# Mutating a nanobody against a cyanobacterial acyl carrier protein

The target was an acyl carrier protein from Cyanophyceae: MVMDALKDILVDLGIPEQEITETALLRKDLQLDSTETVDISLGLKRRFGVNVKLESRKDMTLKDVCEMVNSAIAATATAT

The starting nanobody, numbered sequentially along its chain, was: QVQLQESGGGLVQPGSSLRLSCAASGFTLDDLVDHWVRQAPGKGPEWVSIISGDGIFTNYATSVKGRFSISRDNPSKTLYLQMNSLRPEDSAVYYCARVYIDEDSDDEGGSLVHYRGQGTQVTVSS

This is the structural model for those sequences.
């Protein structure tokens, strides 16, 4: 599952496991900066072969990130 | 040259099982992301399932979750799709697909290169 991969990535960045929940906000709750956000995107790219942009004006939850990744995975069906 | 070849399709009755295989040649890297895509007549391609390069993370389209299982044998470079409880709406040409990261590109962390095989027909008669 995408959430399991996100958990591994966030733990590697030093985020305590108890803070890693579906409702946790990237900026407000996890206090991730732009460099760390890019690192998450690269980790998702290596694992799922998708490009997702997490640097938006609106803060997003980990659930929002999972939905974005799942949508990007589905979009690969038209890639060649 | 990279080549992907699917096999294991056929004509089956509803409720049956099939196991699709995908053999890959020309790849020298083990960290490729593999997935299955299907295309029914008159419809666009539909993503079915994905397995990460290390084989740890899998995901499925909602329409097949609980019925299909993706796996990979890294030594033989063979990708599998176990399809159980087949339904008429599962009828399609099934393609294995592979995503390679080309780190020589200008994109941050490399660019994605997609490969897809020629497909294997699955027909579930009702």
């Amino acid at each position: 599952m995408v959430m399991d991969a996100l958990k591994d990535i966030l733990v590697d960045l030093g985020i305590p496991e108890q803070e890693i929940t579906e409702t946790a906000l990237l900026r407000k709750d996890l206090q991730l900066d732009s460099t760390e956000t890019v690192d998450i995107s690269l980790g998702l790219k290596r694992r799922f072969g998708v490009n997702v942009k997490l640097e938006s004006r609106k803060d997003m939850t980990l659930k929002d990130v999972c939905e974005m990744v799942n949508s990007a995975i589905a979009a690969t069906a038209t890639a060649t | 040259q990279v080549q992907l070849q699917e096999s294991g399709g056929g004509l089956v009755q509803p409720g049956s099982s099939l196991r699709l295989s995908c053999a890959a040649s020309g790849f020298t890297l083990d960290d490729l992301v593999d997935h299955w895509v299907r295309q029914a007549p008159g419809k666009g391609p539909e993503w079915v399932s994905i397995i990460s390069g290390d084989g740890i993370f899998t995901n499925y389209a909602t329409s097949v979750k609980g019925r299909f299982s993706i796996s990979r044998d890294n030594p033989s470079k063979t990708l599998y799709l176990q399809m159980n409880s087949l339904r008429p709406e599962d009828s399609a040409v099934y393609y294995c697909a592979r995503v390679y990261i080309d780190e020589d590109s200008d994109d941050e962390g490399g660019s994605l290169v997609h490969y897809r095989g020629q497909g294997t027909q699955v027909t579930v008669s009702s």

Every structure, and every gain or loss in binding, was computed rather than measured.

1. The first variant added G53E and L112H to the starting design, the initial template. G53 in CDR2 had no lasting contact with the target, while L112 in CDR3 lay against target K45, G49 and V50. The variant was predicted to bind more weakly and was dropped. It could not be placed reliably on the target, so a cost from replacing the nonpolar leucine was only a guess.

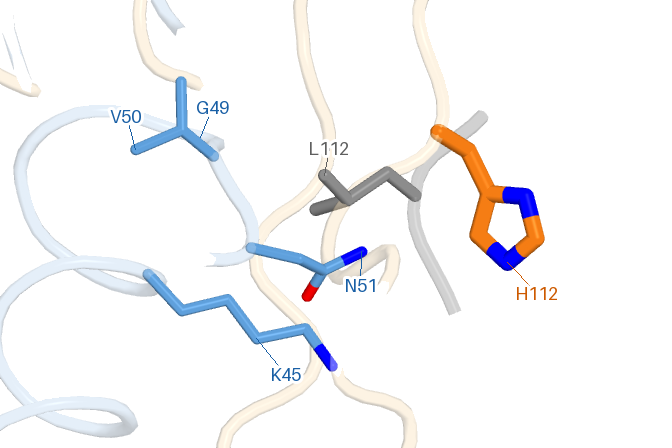
L112H near target K45, G49, V50 and N51, with the variant laid onto the template's pose, the old side chain gray, the new one orange and target residues blue. These views use one predicted model apiece and draw its polar contacts as dashes; the text follows the consensus of the predictions, so the two can differ.

2. Next came I50L and H114G. I50 in CDR2 touched the target's hydrophobic F48 and I73, and H114 in CDR3 touched target A79. The pair was predicted to weaken binding, and the template stayed. The modelled pose was uncertain, but leucine branches differently from isoleucine and glycine has no side chain, so either could have loosened the packing.

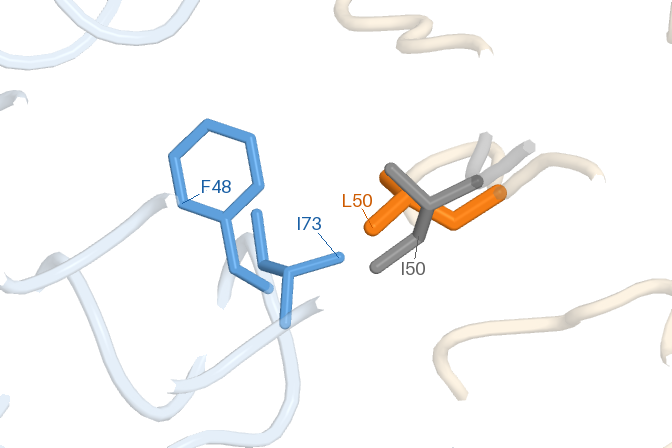
I50L beside target F48 and I73.

3. I56R in CDR2 and S105D in CDR3 changed two residues that had no consistent partner on the target. This variant was predicted to bind more tightly and became the template. R56 formed a salt bridge with target D8, while D105 remained unengaged. Elsewhere, binder D31 paired with target R46, and binder I101 reached target K45. The new charge pairs probably helped, although neither mutation was tested alone.

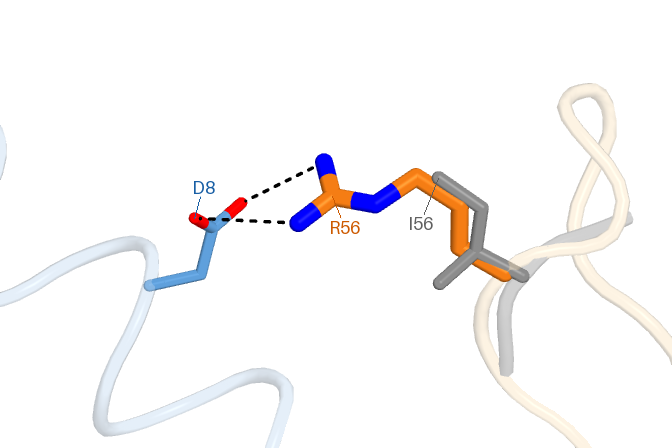
I56R beside target D8.

4. R56N and H114S replaced the arginine paired with target D8 and the histidine resting on target A79. Predicted binding weakened, so both were discarded. No dependable pose emerged, though a short, neutral asparagine could not have kept the salt bridge.

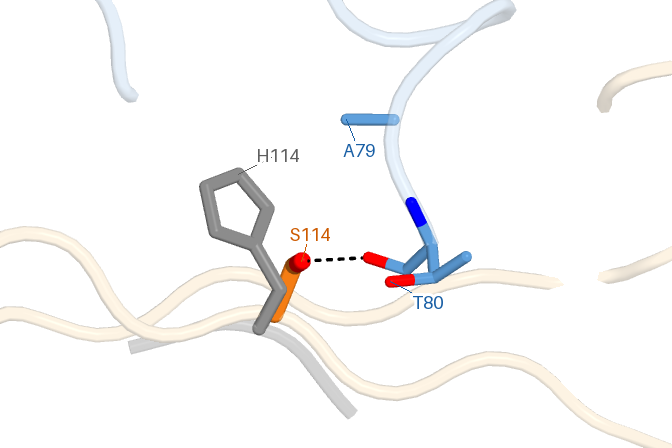
H114S near target A79 and T80.

5. This variant combined V33W and F57L. V33 in CDR1 touched target F48 and G49, and F57 in CDR2 spread across target D4, A5, D8, R47 and F48. It was predicted to bind far more weakly and was set aside. Its placement was too uncertain to read contacts from. Tryptophan may have crowded a site suited to valine, and leucine may have covered less than the aromatic ring.

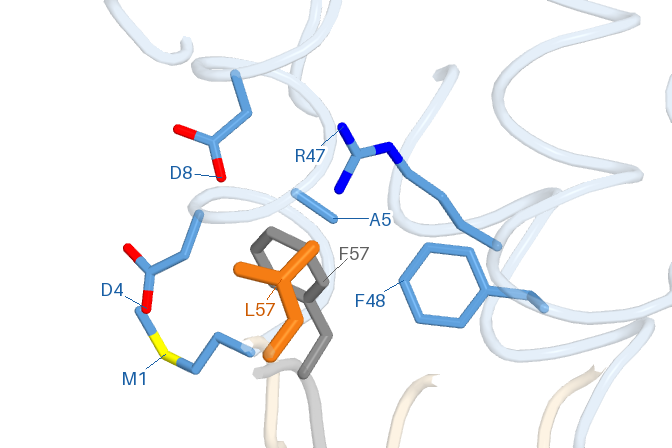
F57L among target D4, A5, D8, R47 and F48.

6. E108Y and L112V both altered CDR3, where E108 made a backbone hydrogen bond to target K45 and L112 met target K45, G49 and V50. The mutations were predicted to weaken binding and were not kept. Y108 only grazed target V38, L42 and N51, and V112 only brushed target G49, N51 and T76. The salt bridge from binder D31 to target R46 also disappeared. The loop seemed to have traded firm contacts for marginal ones.

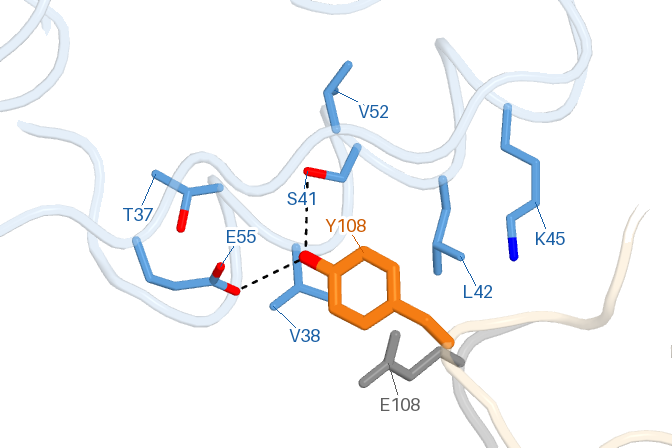
E108Y near target V38, S41, L42 and K45.

7. E103W and E108D also lay in CDR3. E103 had scarcely reached target R46, and E108 had its backbone hydrogen bond to target K45. Binding was predicted to strengthen, making this the new template. W103 settled against target R46, D108 kept the backbone bond, and binder G109 gained another to target K45. A broad aromatic ring suits arginine's flat, charged end, which may explain the gain, though the shorter D108 could also have helped seat the loop.

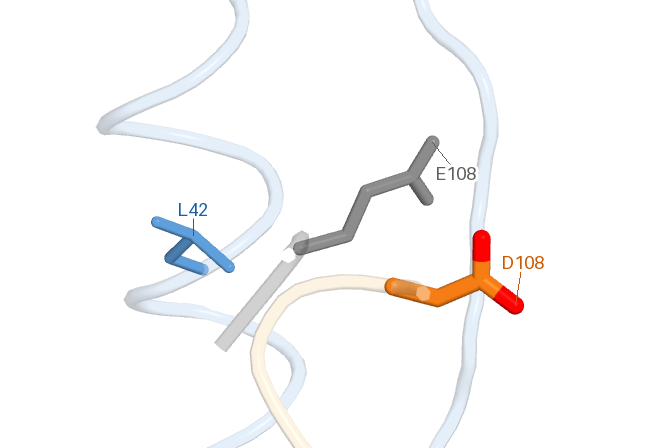
E108D near target L42.

8. F57Y and H114S changed the ring covering target D4, A5, D8, R47 and F48 and the histidine on target A79. The variant was predicted to bind more weakly, leaving the template unchanged. Y57 hydrogen-bonded to target D8 but lost target D4, and S114 merely skimmed target T80. The new bond apparently did not repay the lost packing, perhaps because a hydroxyl must give up water to enter an interface.

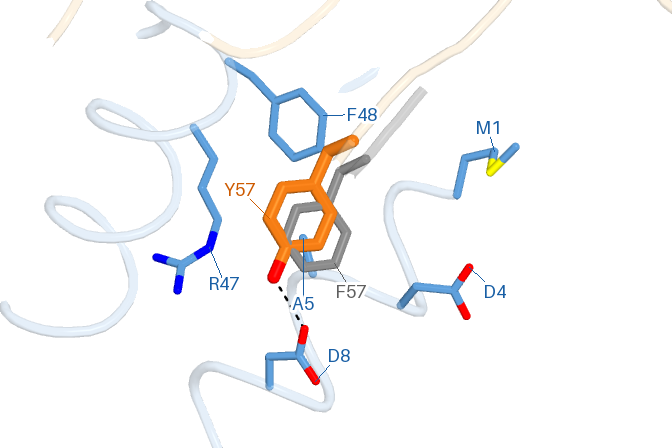
F57Y with target D4, A5, D8, R47 and F48.

9. F57S and T58H altered neighbours in CDR2. F57 covered the same target patch, and T58 shared a hydrogen bond with target M1, backbone to backbone. The pair was predicted to weaken binding and was dropped. S57 hydrogen-bonded to target R47 and still touched target F48, but H58 hardly reached target M1, and binder R56 lost its salt bridge. Removing the ring may have both uncovered the patch and unsettled the adjacent residues.

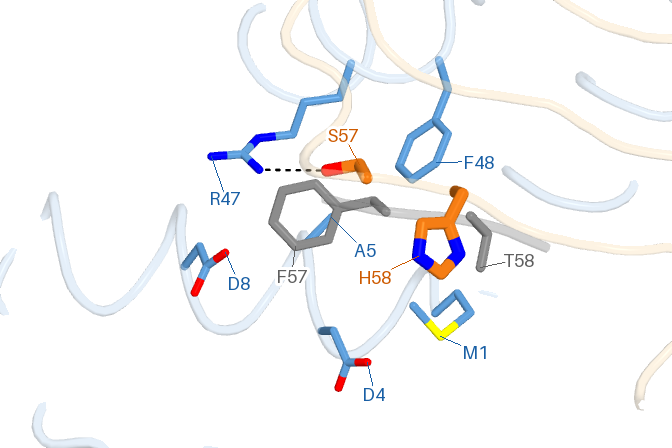
F57S and T58H near target M1, D4, A5, D8, R47 and F48.

10. L112H and H114W replaced the leucine on target K45, G49 and V50 and the histidine on target A79. Weaker binding was predicted, and the template was retained. H112 hydrogen-bonded to the backbone of target G49, and W114 lay against target T76, A77 and T80. However, binder G109 and G110 both lost their backbone bonds to target K45, suggesting that the new rings displaced the loop.

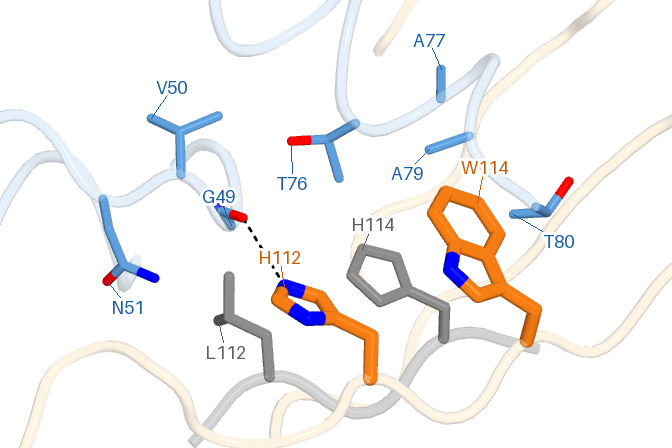
L112H and H114W near target G49, V50, T76, A77, A79 and T80.

11. N59L was paired with I101W. N59 in CDR2 had hydrogen-bonded to target N70, and I101 in CDR3 had touched target K45 and R46. This variant was predicted to bind much more weakly and was discarded. L59 met target M1, V2 and F48 but could not keep the hydrogen bond, while W101 spread over target K45, G49, V50 and N51. Binder W103 left target R46, binder G110 lost its bond to target K45, and binder R56 came near the like-charged target R47. The added hydrophobic bulk probably shifted the nanobody at the expense of more specific interactions.

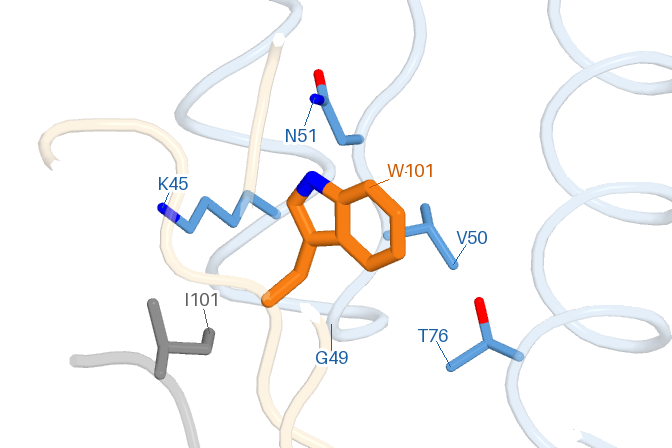
I101W near target K45, G49, V50 and N51, with the template laid onto the variant's pose.

12. S52Q and R56K changed the CDR2 serine against target R47 and the arginine paired with target D8. They were predicted to weaken binding and were not carried forward. Q52 touched target R46 and hydrogen-bonded to its backbone, but K56 found no lasting partner, and binder F57 lost target D4 and D8. Positive charge alone seemed insufficient at position 56, although the longer glutamine might also have moved the loop.

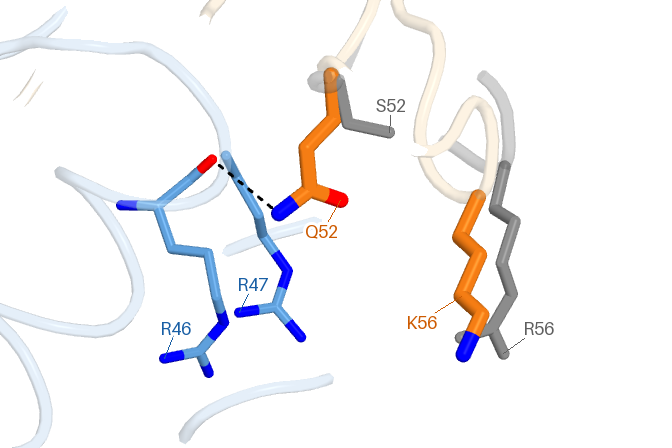
S52Q and R56K near target R46 and R47, with the template laid onto the variant's pose.

13. R56D and W103E put acidic residues in place of the partners of target D8 and R46, respectively. Predicted binding weakened sharply, so the template stood. Neither new residue held a contact, binder F57 lost target D8, and binder G109 lost its bond to target K45. D56 was probably repelled by target D8. Despite its opposite charge, E103 formed no salt bridge with target R46.

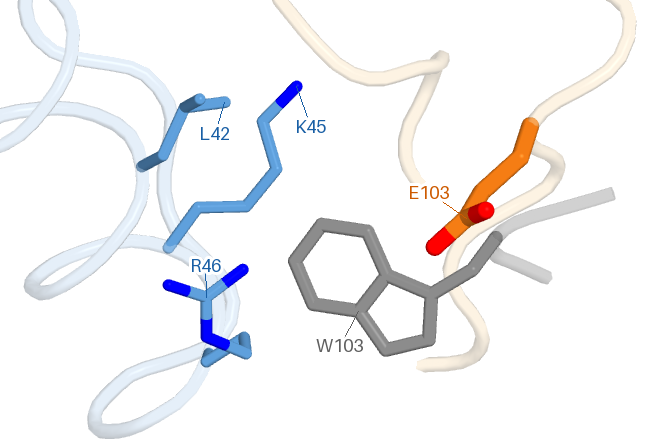
W103E near target L42, K45 and R46.

14. V33P and F57T replaced the valine on target F48 and G49 and the ring on target D4, A5, D8, R47 and F48. The variant was predicted to bind far more weakly and was rejected. With no trustworthy pose, the cause remained open. Proline could have distorted CDR1, and threonine offered much less surface than phenylalanine.

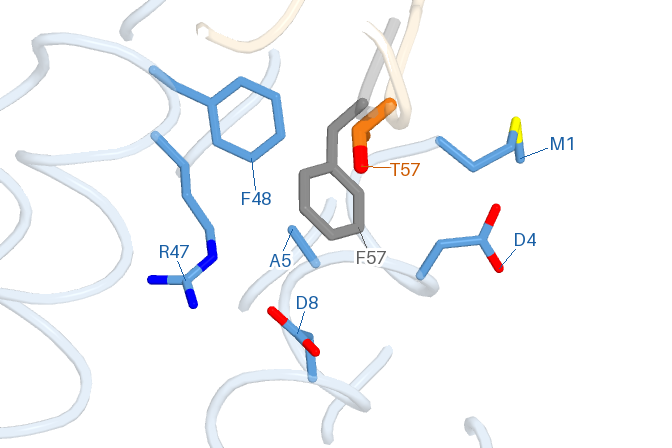
F57T near target D4, A5, D8, R47 and F48, with the variant laid onto the template's pose.

15. G109L and H114L placed two leucines in CDR3, where G109 had a backbone bond to target K45 and H114 touched target A79. The variant was predicted to bind far more tightly and became the template. L109 kept the bond and added contacts with target L42 and N51, while L114 rested on target A77. Binder H35 and W47 also reached target A77, but they had done so in rejected variants too. The likelier explanation was nonpolar packing added without sacrificing the backbone bonds, with each leucine's share unknown.

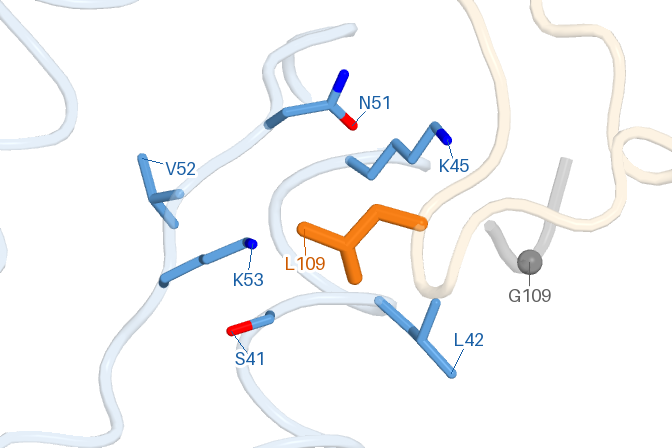
G109L among target S41, L42, K45 and N51.

16. R56K and L112W changed the arginine paired with target D8 and the leucine now lying on target G49, V50 and N51. Together they were predicted to weaken binding greatly, and neither was kept. K56 again made no stable contact, and W112 met target T76 instead of the leucine's patch. Lysine may have lacked arginine's reach and forked hydrogen-bonding tip, while tryptophan was probably too large for the original site.

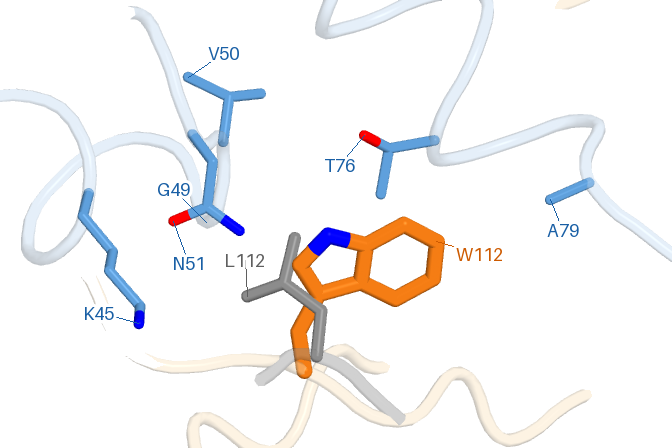
L112W near target G49, V50, N51 and T76.

17. S52T and F57I replaced the serine against target R47 and the ring across target D4, A5, D8, R47 and F48. Much weaker binding was predicted, and the template remained. T52 shifted to target F48, I57 touched target M1, A5 and F48, and binder R56 lost its salt bridge. As in variant 9, this suggested that the ring helped hold the neighbouring arginine against target D8.

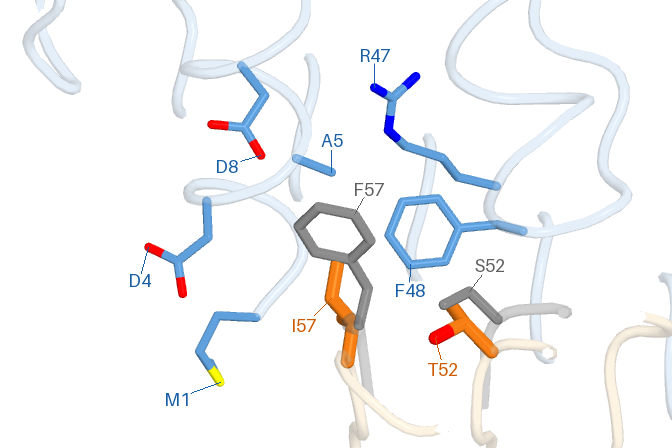
F57I and S52T near target M1, A5, D8, R47 and F48.

The best design was variant 15, which carried I56R, E103W, S105D, E108D, G109L and H114L and was predicted to bind far more tightly than the starting nanobody.

Its sequence was: QVQLQESGGGLVQPGSSLRLSCAASGFTLDDLVDHWVRQAPGKGPEWVSIISGDGRFTNYATSVKGRFSISRDNPSKTLYLQMNSLRPEDSAVYYCARVYIDWDDDDDLGSLVLYRGQGTQVTVSS

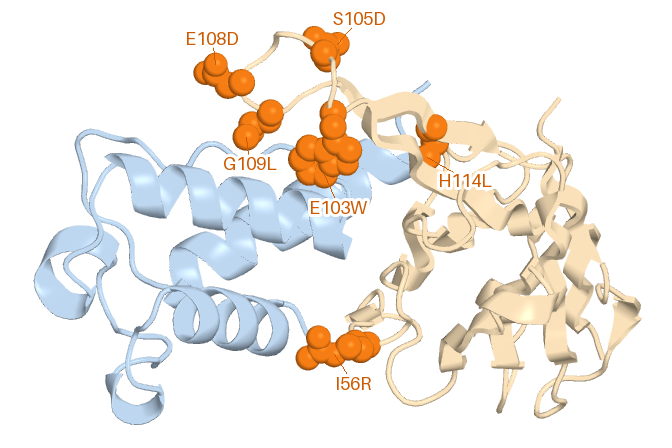
The final complex, with the target pale blue, the nanobody pale orange and side chains that differ from the start as orange spheres.

Against this target, the predictions favored a hydrophobic core, with binder V33, I50 and F57 around target F48 and framework W47 against target I73, A74 and A77. In CDR2 they favored phenylalanine at 57 and arginine at 56, paired with target D8. Beside these, a small S52 met target R47, the backbone of T58 bonded to target M1, and N59 bonded to target N70. In CDR3 they favored isoleucine at 101 and tryptophan at 103 along target K45 and R46, with the backbone at 109 and 110 bonded to target K45. Leucines suited position 109 by target L42, position 112 by target G49 to N51, and position 114 by target A77.

The predictions disfavored variants that replaced binder F57 or R56, even with similar residues, or that exchanged L112, shrank position 114 to glycine or serine, or put tryptophan at 33 or 101. Because mutations always came in pairs, these preferences at single positions remained inferences. Overall, the predictions favored adding contacts from underused positions while preserving the core packing, the salt bridge to target D8 and the backbone bonds to target K45.